The target is an E3 ubiquitin-protein ligase from Deuterostomia, possibly a single domain of it.

Target sequence: MANDSCCICLDDFSSTLHDVKELKCKHKFHVHCIEQALKQKSFCPMCNTPVGAPCGNQPIGGRMTWSMNNRIHLPGYDNFGAIVIRYSFSGGTQQHNHPHPGQRYSGTTRIAYLPDSHEGQEVLALLTRAFDARLIFTVGRSITSGRDNQITWNDIHHKTRTHGGAHGYGYPDPEYLKRVKEDLRAKGIY

Starting nanobody, numbered sequentially along the chain: QVQLVESGGGVVQAGGSLRLSCAASGSIDDANILAWYRQAPGNVRRLVAAIEVLTGYTNYEDSVRGRFTISRDNAENTVSLQMNSLKPEDTAIYYCNVQFGNPGDPNPIDSWGQGTQVTVSS

Folding the sequences together gives this model.
Amino acid sequence: MANDSCCICLDDFSSTLHDVKELKCKHKFHVHCIEQALKQKSFCPMCNTPVGAPCGNQPIGGRMTWSMNNRIHLPGYDNFGAIVIRYSFSGGTQQHNHPHPGQRYSGTTRIAYLPDSHEGQEVLALLTRAFDARLIFTVGRSITSGRDNQITWNDIHHKTRTHGGAHGYGYPDPEYLKRVKEDLRAKGIY
Amino acid sequence: QVQLVESGGGVVQAGGSLRLSCAASGSIDDANILAWYRQAPGNVRRLVAAIEVLTGYTNYEDSVRGRFTISRDNAENTVSLQMNSLKPEDTAIYYCNVQFGNPGDPNPIDSWGQGTQVTVSS
Repeated sequence: MANDSCCICLDDFSSTLHDVKELKCKHKFHVHCIEQALKQKSFCPMCNTPVGAPCGNQPIGGRMTWSMNNRIHLPGYDNFGAIVIRYSFSGGTQQHNHPHPGQRYSGTTRIAYLPDSHEGQEVLALLTRAFDARLIFTVGRSITSGRDNQITWNDIHHKTRTHGGAHGYGYPDPEYLKRVKEDLRAKGIY
Repeated sequence: QVQLVESGGGVVQAGGSLRLSCAASGSIDDANILAWYRQAPGNVRRLVAAIEVLTGYTNYEDSVRGRFTISRDNAENTVSLQMNSLKPEDTAIYYCNVQFGNPGDPNPIDSWGQGTQVTVSS
């Protein structure tokens, strides 16, 4: 866990030339080195643990709601109902952290599915935190339509179909809940 | 890609009613969401109402809740918007939208109608 030198500048911490900072992940850096690195990317350079509160560029003013439906059974979770997650955005104007500041984007709505199992409920709680941290969506170019200025999914995978298997963004997909938790942890949600 | 044709727009006095209809050229049974959006002059297109094909769950913009009703007719392959107690601020072009799940991409496939004008005079 602890390191004897700064991995950024490669100088030993035994020198008295520079102050040392220890991150919560227990990795150490010279203060100047880590402050410069964190301006570029808010992650530990040695282990990629997020530093500070996660925050994305999802449009402001979105709404996330969800409900359980015990009549929906996702393949692979036949003994459970489903959690139906609903996202909506009313549209707006791109900000400085978007590709085309000042240009408009239209509103949209999206749905996604989780099993109403214990692990599905865990993922729902994590997705709620990620949504509040503005990590679920971004504004960009839609791969499907080729249109710019679209609200699009970020790097956190959702199942947007109940069926069709893993390659169809649906179920069954026995590893999906594990993968989405890994996606969320990579964004600092754990 | 399904073609969508809206009808039922027009001019109506405040307090009146209109019923918009959207006919699809192909099946919408496999769609995820059927929706109506509207765009007032100088504004972005905004969601007015949506209905989920699988669950029948409906969602409405706060300003229209209780006044507008989205519905689906499976036999006619149509989606409708009943608009009651119309106000001048409801004046907009109304667009029908159908979202299909895309097995090749997590983003949906959207189909849009050409729009129908609704004008509410005071």

All structures and binding effects described here are model predictions, and none was measured in an experiment.

## Variant 1: G101S + N102W

Both edits fell in the binder's CDR3, where G101 grazed target R161 and N102 hydrogen-bonded to target T144. With G101S + N102W, the binder was predicted to bind far worse.

The model could not place it reliably. Tryptophan may have been too bulky to replace a small polar contact, or the loop may have needed glycine's flexibility. The starting design remained the current lead.

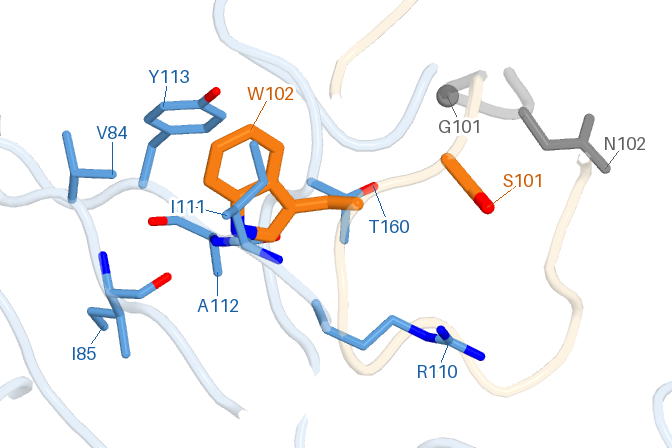
G101S + N102W laid onto the earlier pose near target R110, I111 and T160, with old side chains gray, new ones orange and target residues blue. Dashes in these pictures mark polar contacts in a single prediction; the discussion ignores those that don't recur across predictions.

## Variant 2: I33V + Y57N

Binder I33, in CDR1, rested on the target strand formed by T109, R110 and I111, while Y57, in CDR2, lay against target R86. Think of I33V + Y57N as a large downgrade to predicted binding.

No dependable complex emerged, and the pair was dropped. Both edits shrank side chains, so lost packing is a plausible cause.

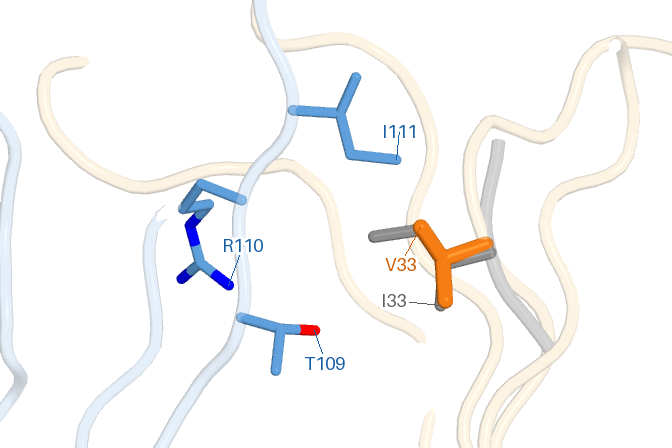
I33V beside target T109, R110 and I111.

## Variant 3: I33M + Y57I

These edits revisited binder I33, on the target's T109–I111 strand, and Y57, on target R86. Compared with the current lead, I33M + Y57I showed a steep loss of predicted affinity.

The binding mode was again uncertain, and neither edit was kept. Both replacements were hydrophobic, which suggests that shape mattered at one or both sites: methionine lacks isoleucine's branch, and isoleucine offers arginine no flat ring.

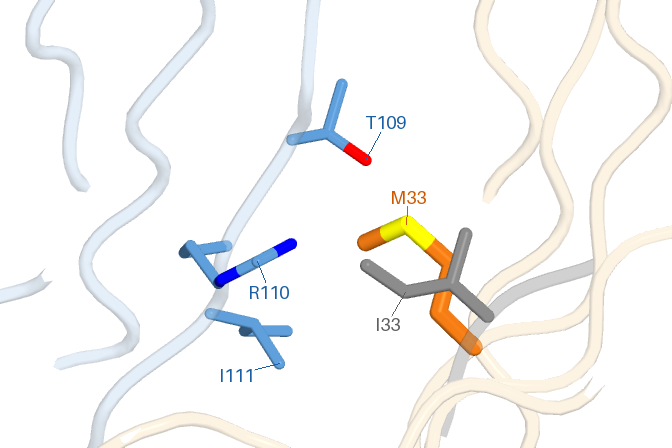
I33M beside target T109, R110 and I111.

## Variant 4: Y57F + N107D

Binder Y57 leaned on target R86, and N107, in CDR3, only skimmed target T144, T152 and W153. Once Y57F + N107D was made, the model expected better binding.

F57 kept a ring against R86 and D107 settled against T152, although binder D62 lost its salt bridge to target R63. A negative charge may have suited the neighborhood of target R110, but no salt bridge appeared there. Both edits entered the current lead.

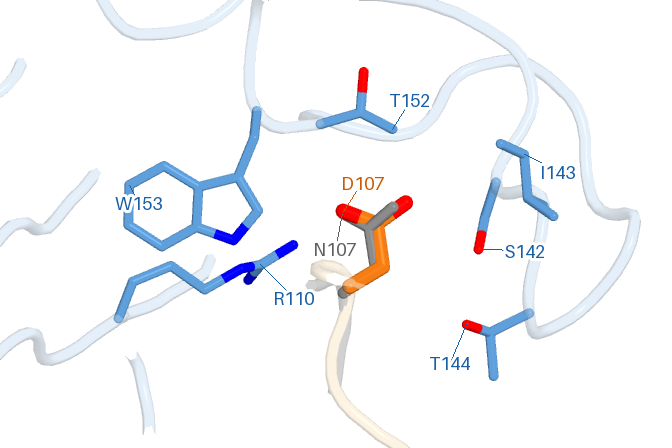
N107D among target R110, T144, T152 and W153.

## Variant 5: D105P

In the current lead, binder D105 made only light contact with target I143, T144 and Y169. D105P amounted to a major downgrade in modelled binding.

Proline brushed the same residues, so the contacts do not explain the drop. It restricts the backbone and has no amide hydrogen, which may have strained CDR3 directly before P106. D105 stayed.

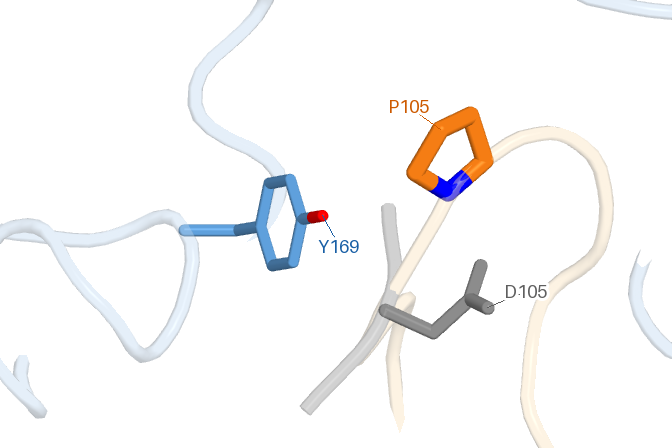
D105P near target Y169, with the old binder laid onto the new pose.

## Variant 6: L54K + T55S

In CDR2, binder L54 packed against target I72 and Y113, while T55 lightly touched target N69, I72 and R86. Relative to the current lead, L54K + T55S lost much of its predicted affinity.

The model found no convincing placement, and the edits were discarded. Lysine brought a charge to a hydrophobic patch near the positive R86, a likely mismatch, though T55S may have contributed.

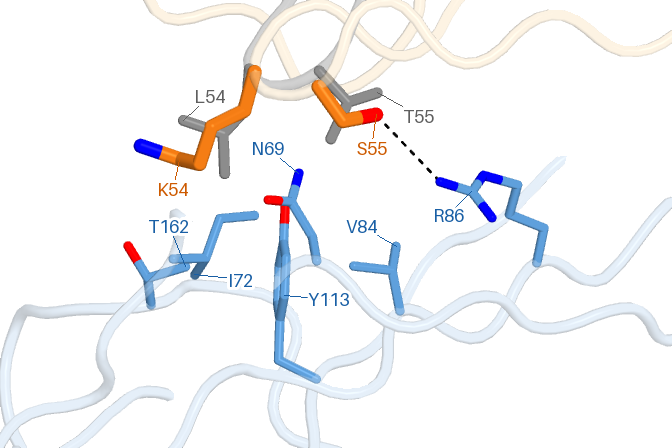
L54K + T55S near target N69, I72, R86 and Y113.

## Variant 7: T55V + F57Y

Binder T55 sat loosely by target N69, I72 and R86, and F57 covered R86. With T55V + F57Y in place, binding was predicted to be much weaker.

This variant had no trustworthy docked structure and was set aside. Tyrosine had been accommodated in the starting design, so suspicion fell on valine, which matches threonine's shape but lacks a hydroxyl that may have supported the loop.

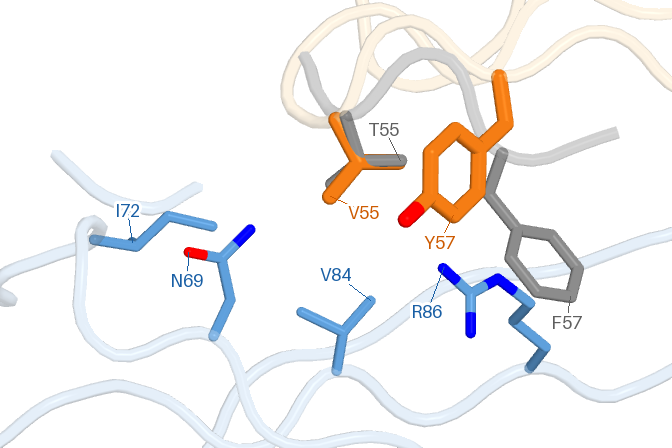
T55V + F57Y near target N69, I72 and R86.

## Variant 8: E52I + D107F

Binder E52, in CDR2, formed a salt bridge with target R86 and packed against both it and I111. Binder D107 rested on target T152. Consider E52I + D107F a severe downgrade to computed binding.

The complex could not be modelled with confidence, and both acids were retained. Isoleucine cannot pair with arginine's charge, a likely cost, but swapping aspartate for a bulky ring could also have hurt.

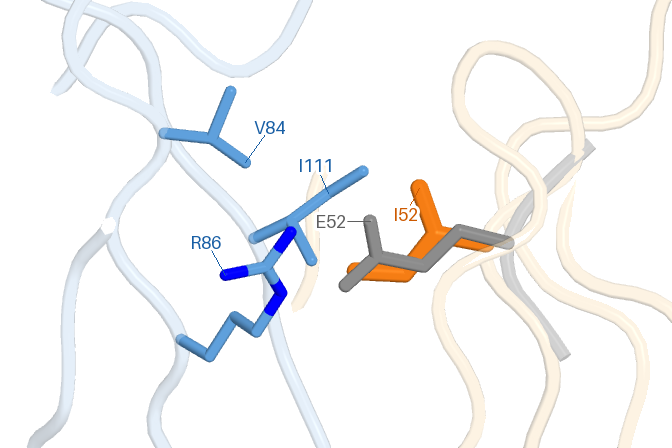
E52I laid onto the earlier pose beside target V84, R86 and I111.

## Variant 9: I33Q + F57L

Binder I33 sat on target T109, R110 and I111, and F57 on target R86. Against the current lead, I33Q + F57L showed a large fall in expected affinity.

No reliable arrangement was found, and the lead was unchanged. Glutamine made a hydrophobic contact polar, while leucine removed the ring. As in variants 2 and 3, the two positions changed together, so neither could be singled out.

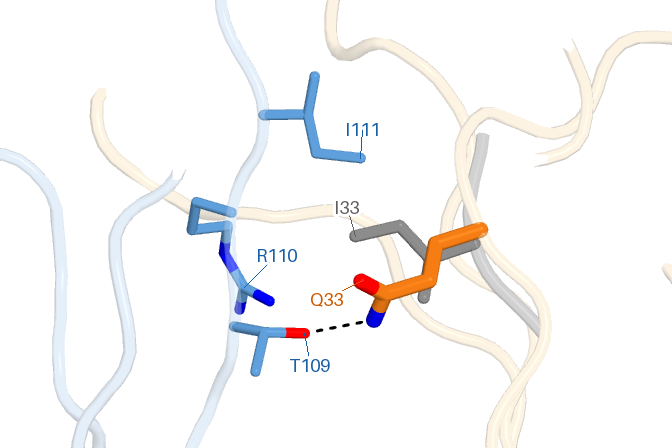
I33Q beside target T109, R110 and I111.

## Variant 10: F57Y

This single edit restored the hydroxyl to the binder ring lying on target R86. With F57Y, the binder was predicted to bind about equally well.

Tyrosine packed on R86 as phenylalanine had, suggesting that the hydroxyl mattered little. That pointed to N107D as the useful edit in variant 4 and T55V as the harmful one in variant 7. The current lead kept F57.

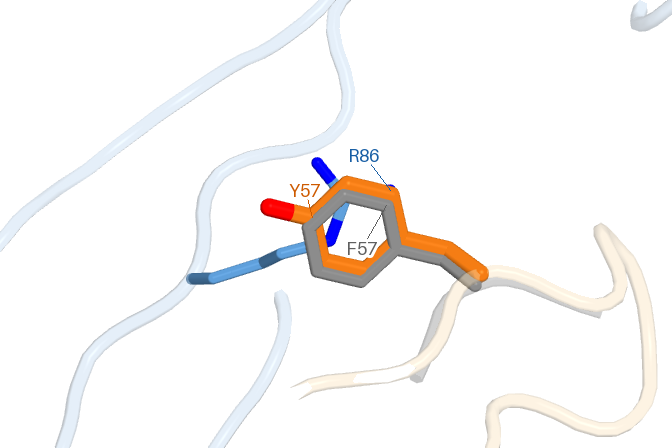
F57Y beside target R86.

## Variant 11: L54G + G104D

Binder L54 contacted target I72 and Y113, while G104, in CDR3, just reached target Y169. Think of L54G + G104D as a sharp downgrade to predicted binding.

The binder's position became uncertain, and the pair was rejected. Glycine left no side chain to cover the hydrophobic patch, a plausible cause that echoed variant 6, though G104D was not tested separately.

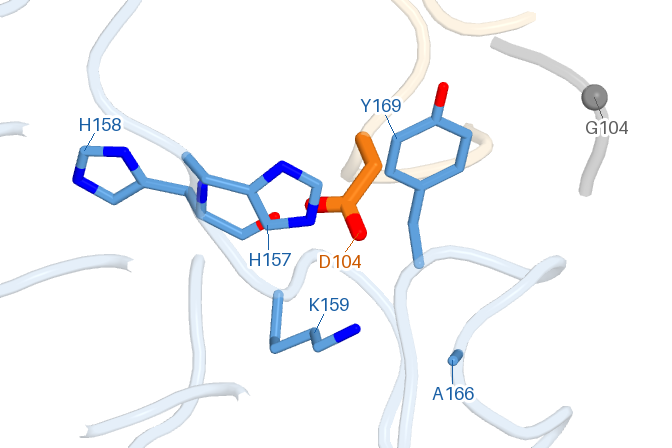
G104D laid onto the earlier pose near target H157, H158 and Y169.

## Variant 12: D105S

Binder D105 was still only brushing target I143, T144 and Y169. Compared with the current lead, the binder carrying D105S showed a gain in predicted affinity.

S105 hydrogen-bonded to T144. Elsewhere, binder D62 regained its salt bridge to target R63, and binder D107 stopped packing on target T152. A small, neutral hydroxyl probably suited this target loop better than a charge or a rigid proline. D105S joined the current lead.

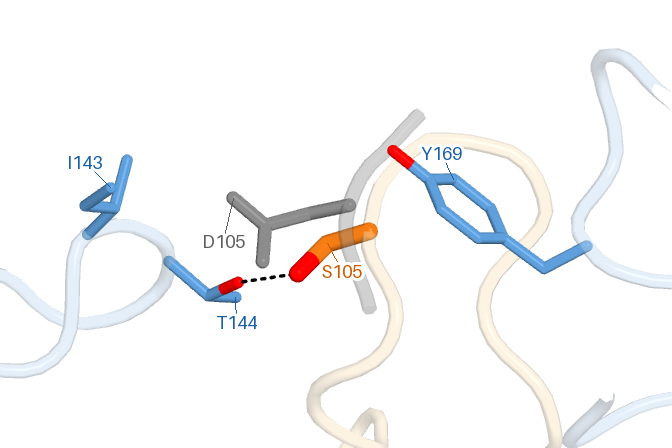
D105S near target I143, T144 and Y169.

## Variant 13: N59Y + P106F

Binder N59, in CDR2, barely reached target R63 and S88. Binder P106 packed against target W153 and Y169, with a backbone hydrogen bond to W153. When N59Y + P106F was made, the model expected far weaker binding.

Y59 remained peripheral. F106 kept the backbone bond but packed on target I143 instead of the aromatic pair. In the binder's framework, L47 gained contact with target T109, while R46 lost a hydrogen bond to the backbone of target S90. The rigid ring may have fitted poorly and shifted the binder, though N59Y could share the blame. Neither edit was kept.

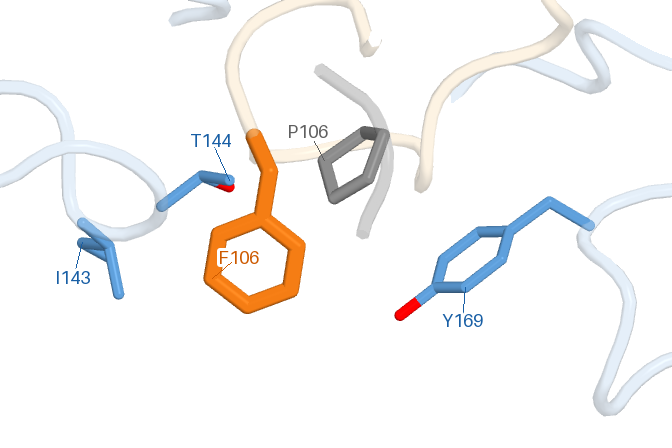
P106F near target I143, T144 and Y169, with the old binder laid onto the new pose.

## Variant 14: G104D + D110Q

Binder G104 grazed target Y169, and binder D110 had no consistent contact with the target. G104D + D110Q counted as an upgrade to predicted binding.

D104 still only grazed Y169, Q110 lightly touched target R110, and the salt bridge from binder D62 to target R63 disappeared again. These contacts leave the gain unexplained. Still, G104D was tolerated here, making L54G the likelier problem in variant 11. Both edits were carried forward.

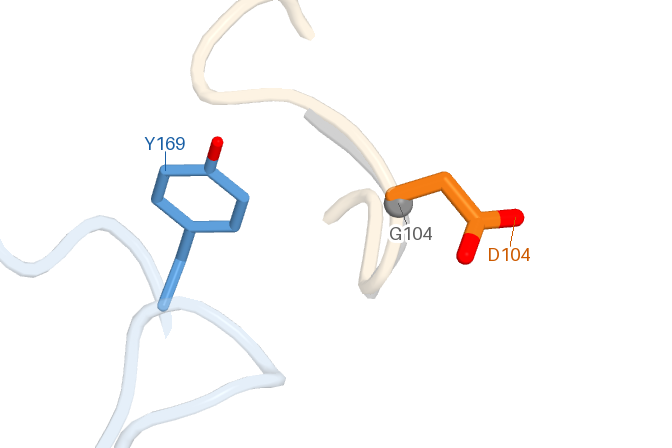
G104D near target Y169.

## Variant 15: P106M + D107E

Binder P106 lay against target W153 and Y169, its backbone bonded to W153. Binder D107 now only skimmed target S142, I143, T144 and W153. Relative to the current lead, P106M + D107E gained predicted affinity.

M106 preserved proline's contacts and added packing on target H157 and H158. E107 formed a salt bridge with target R110 and packed on I143 and T144. Meanwhile, binder P103 lost its packing on target R161, and S105 its hydrogen bond to T144. Flexible methionine probably fitted among the rings where phenylalanine had not, while glutamate's extra carbon likely brought the charge within reach of R110. Both edits were kept, and their separate contributions are unknown.

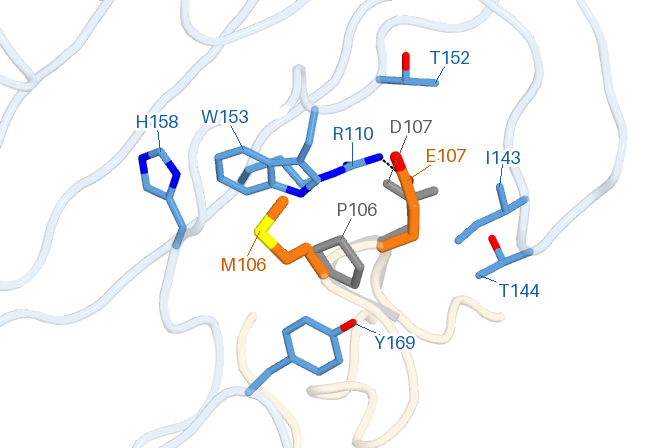
P106M + D107E among target R110, I143, T144, W153, H158 and Y169.

## The best design and what the target wants

Variant 15 was the best overall, with a confidently modelled interface and far better predicted binding than the start. It carried Y57F + G104D + D105S + P106M + N107E + D110Q.

Final sequence: QVQLVESGGGVVQAGGSLRLSCAASGSIDDANILAWYRQAPGNVRRLVAAIEVLTGFTNYEDSVRGRFTISRDNAENTVSLQMNSLKPEDTAIYYCNVQFGNPDSMEPIQSWGQGTQVTVSS

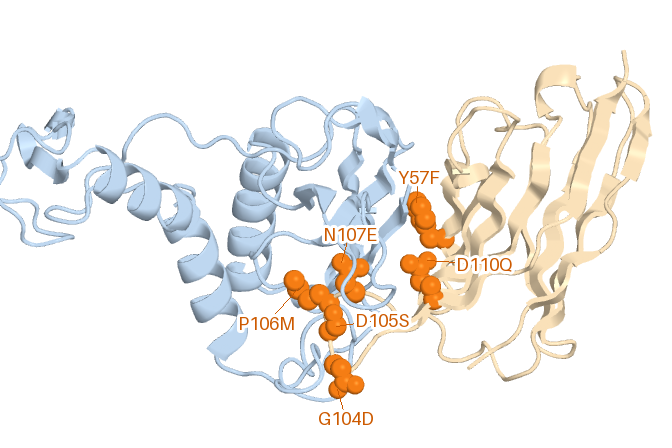
The whole final complex, with the target pale blue, the binder pale orange and side chains that differ from the start as orange spheres.

The predictions favored preserving the CDR1 and CDR2 contacts: branched, hydrophobic I33 on the target's T109–I111 strand, acidic E52 and either aromatic F57 or Y57 on target R86, and leucine at 54 on target I72, with threonine beside it at 55. Most of that evidence came from paired edits. Binder Y37, V44 and R45 also held the target's R104–T108 stretch, but were never varied.

In CDR3, the predictions favored small, polar serine at 105, flexible, hydrophobic methionine at 106 against target W153, H157, H158 and Y169, and an acid at 107 long enough to reach target R110. They disfavored proline at 105 and, less certainly, bulky rings at 102, 106 or 107, lysine or glycine at 54, valine at 55, and removing the charge or ring that met target R86.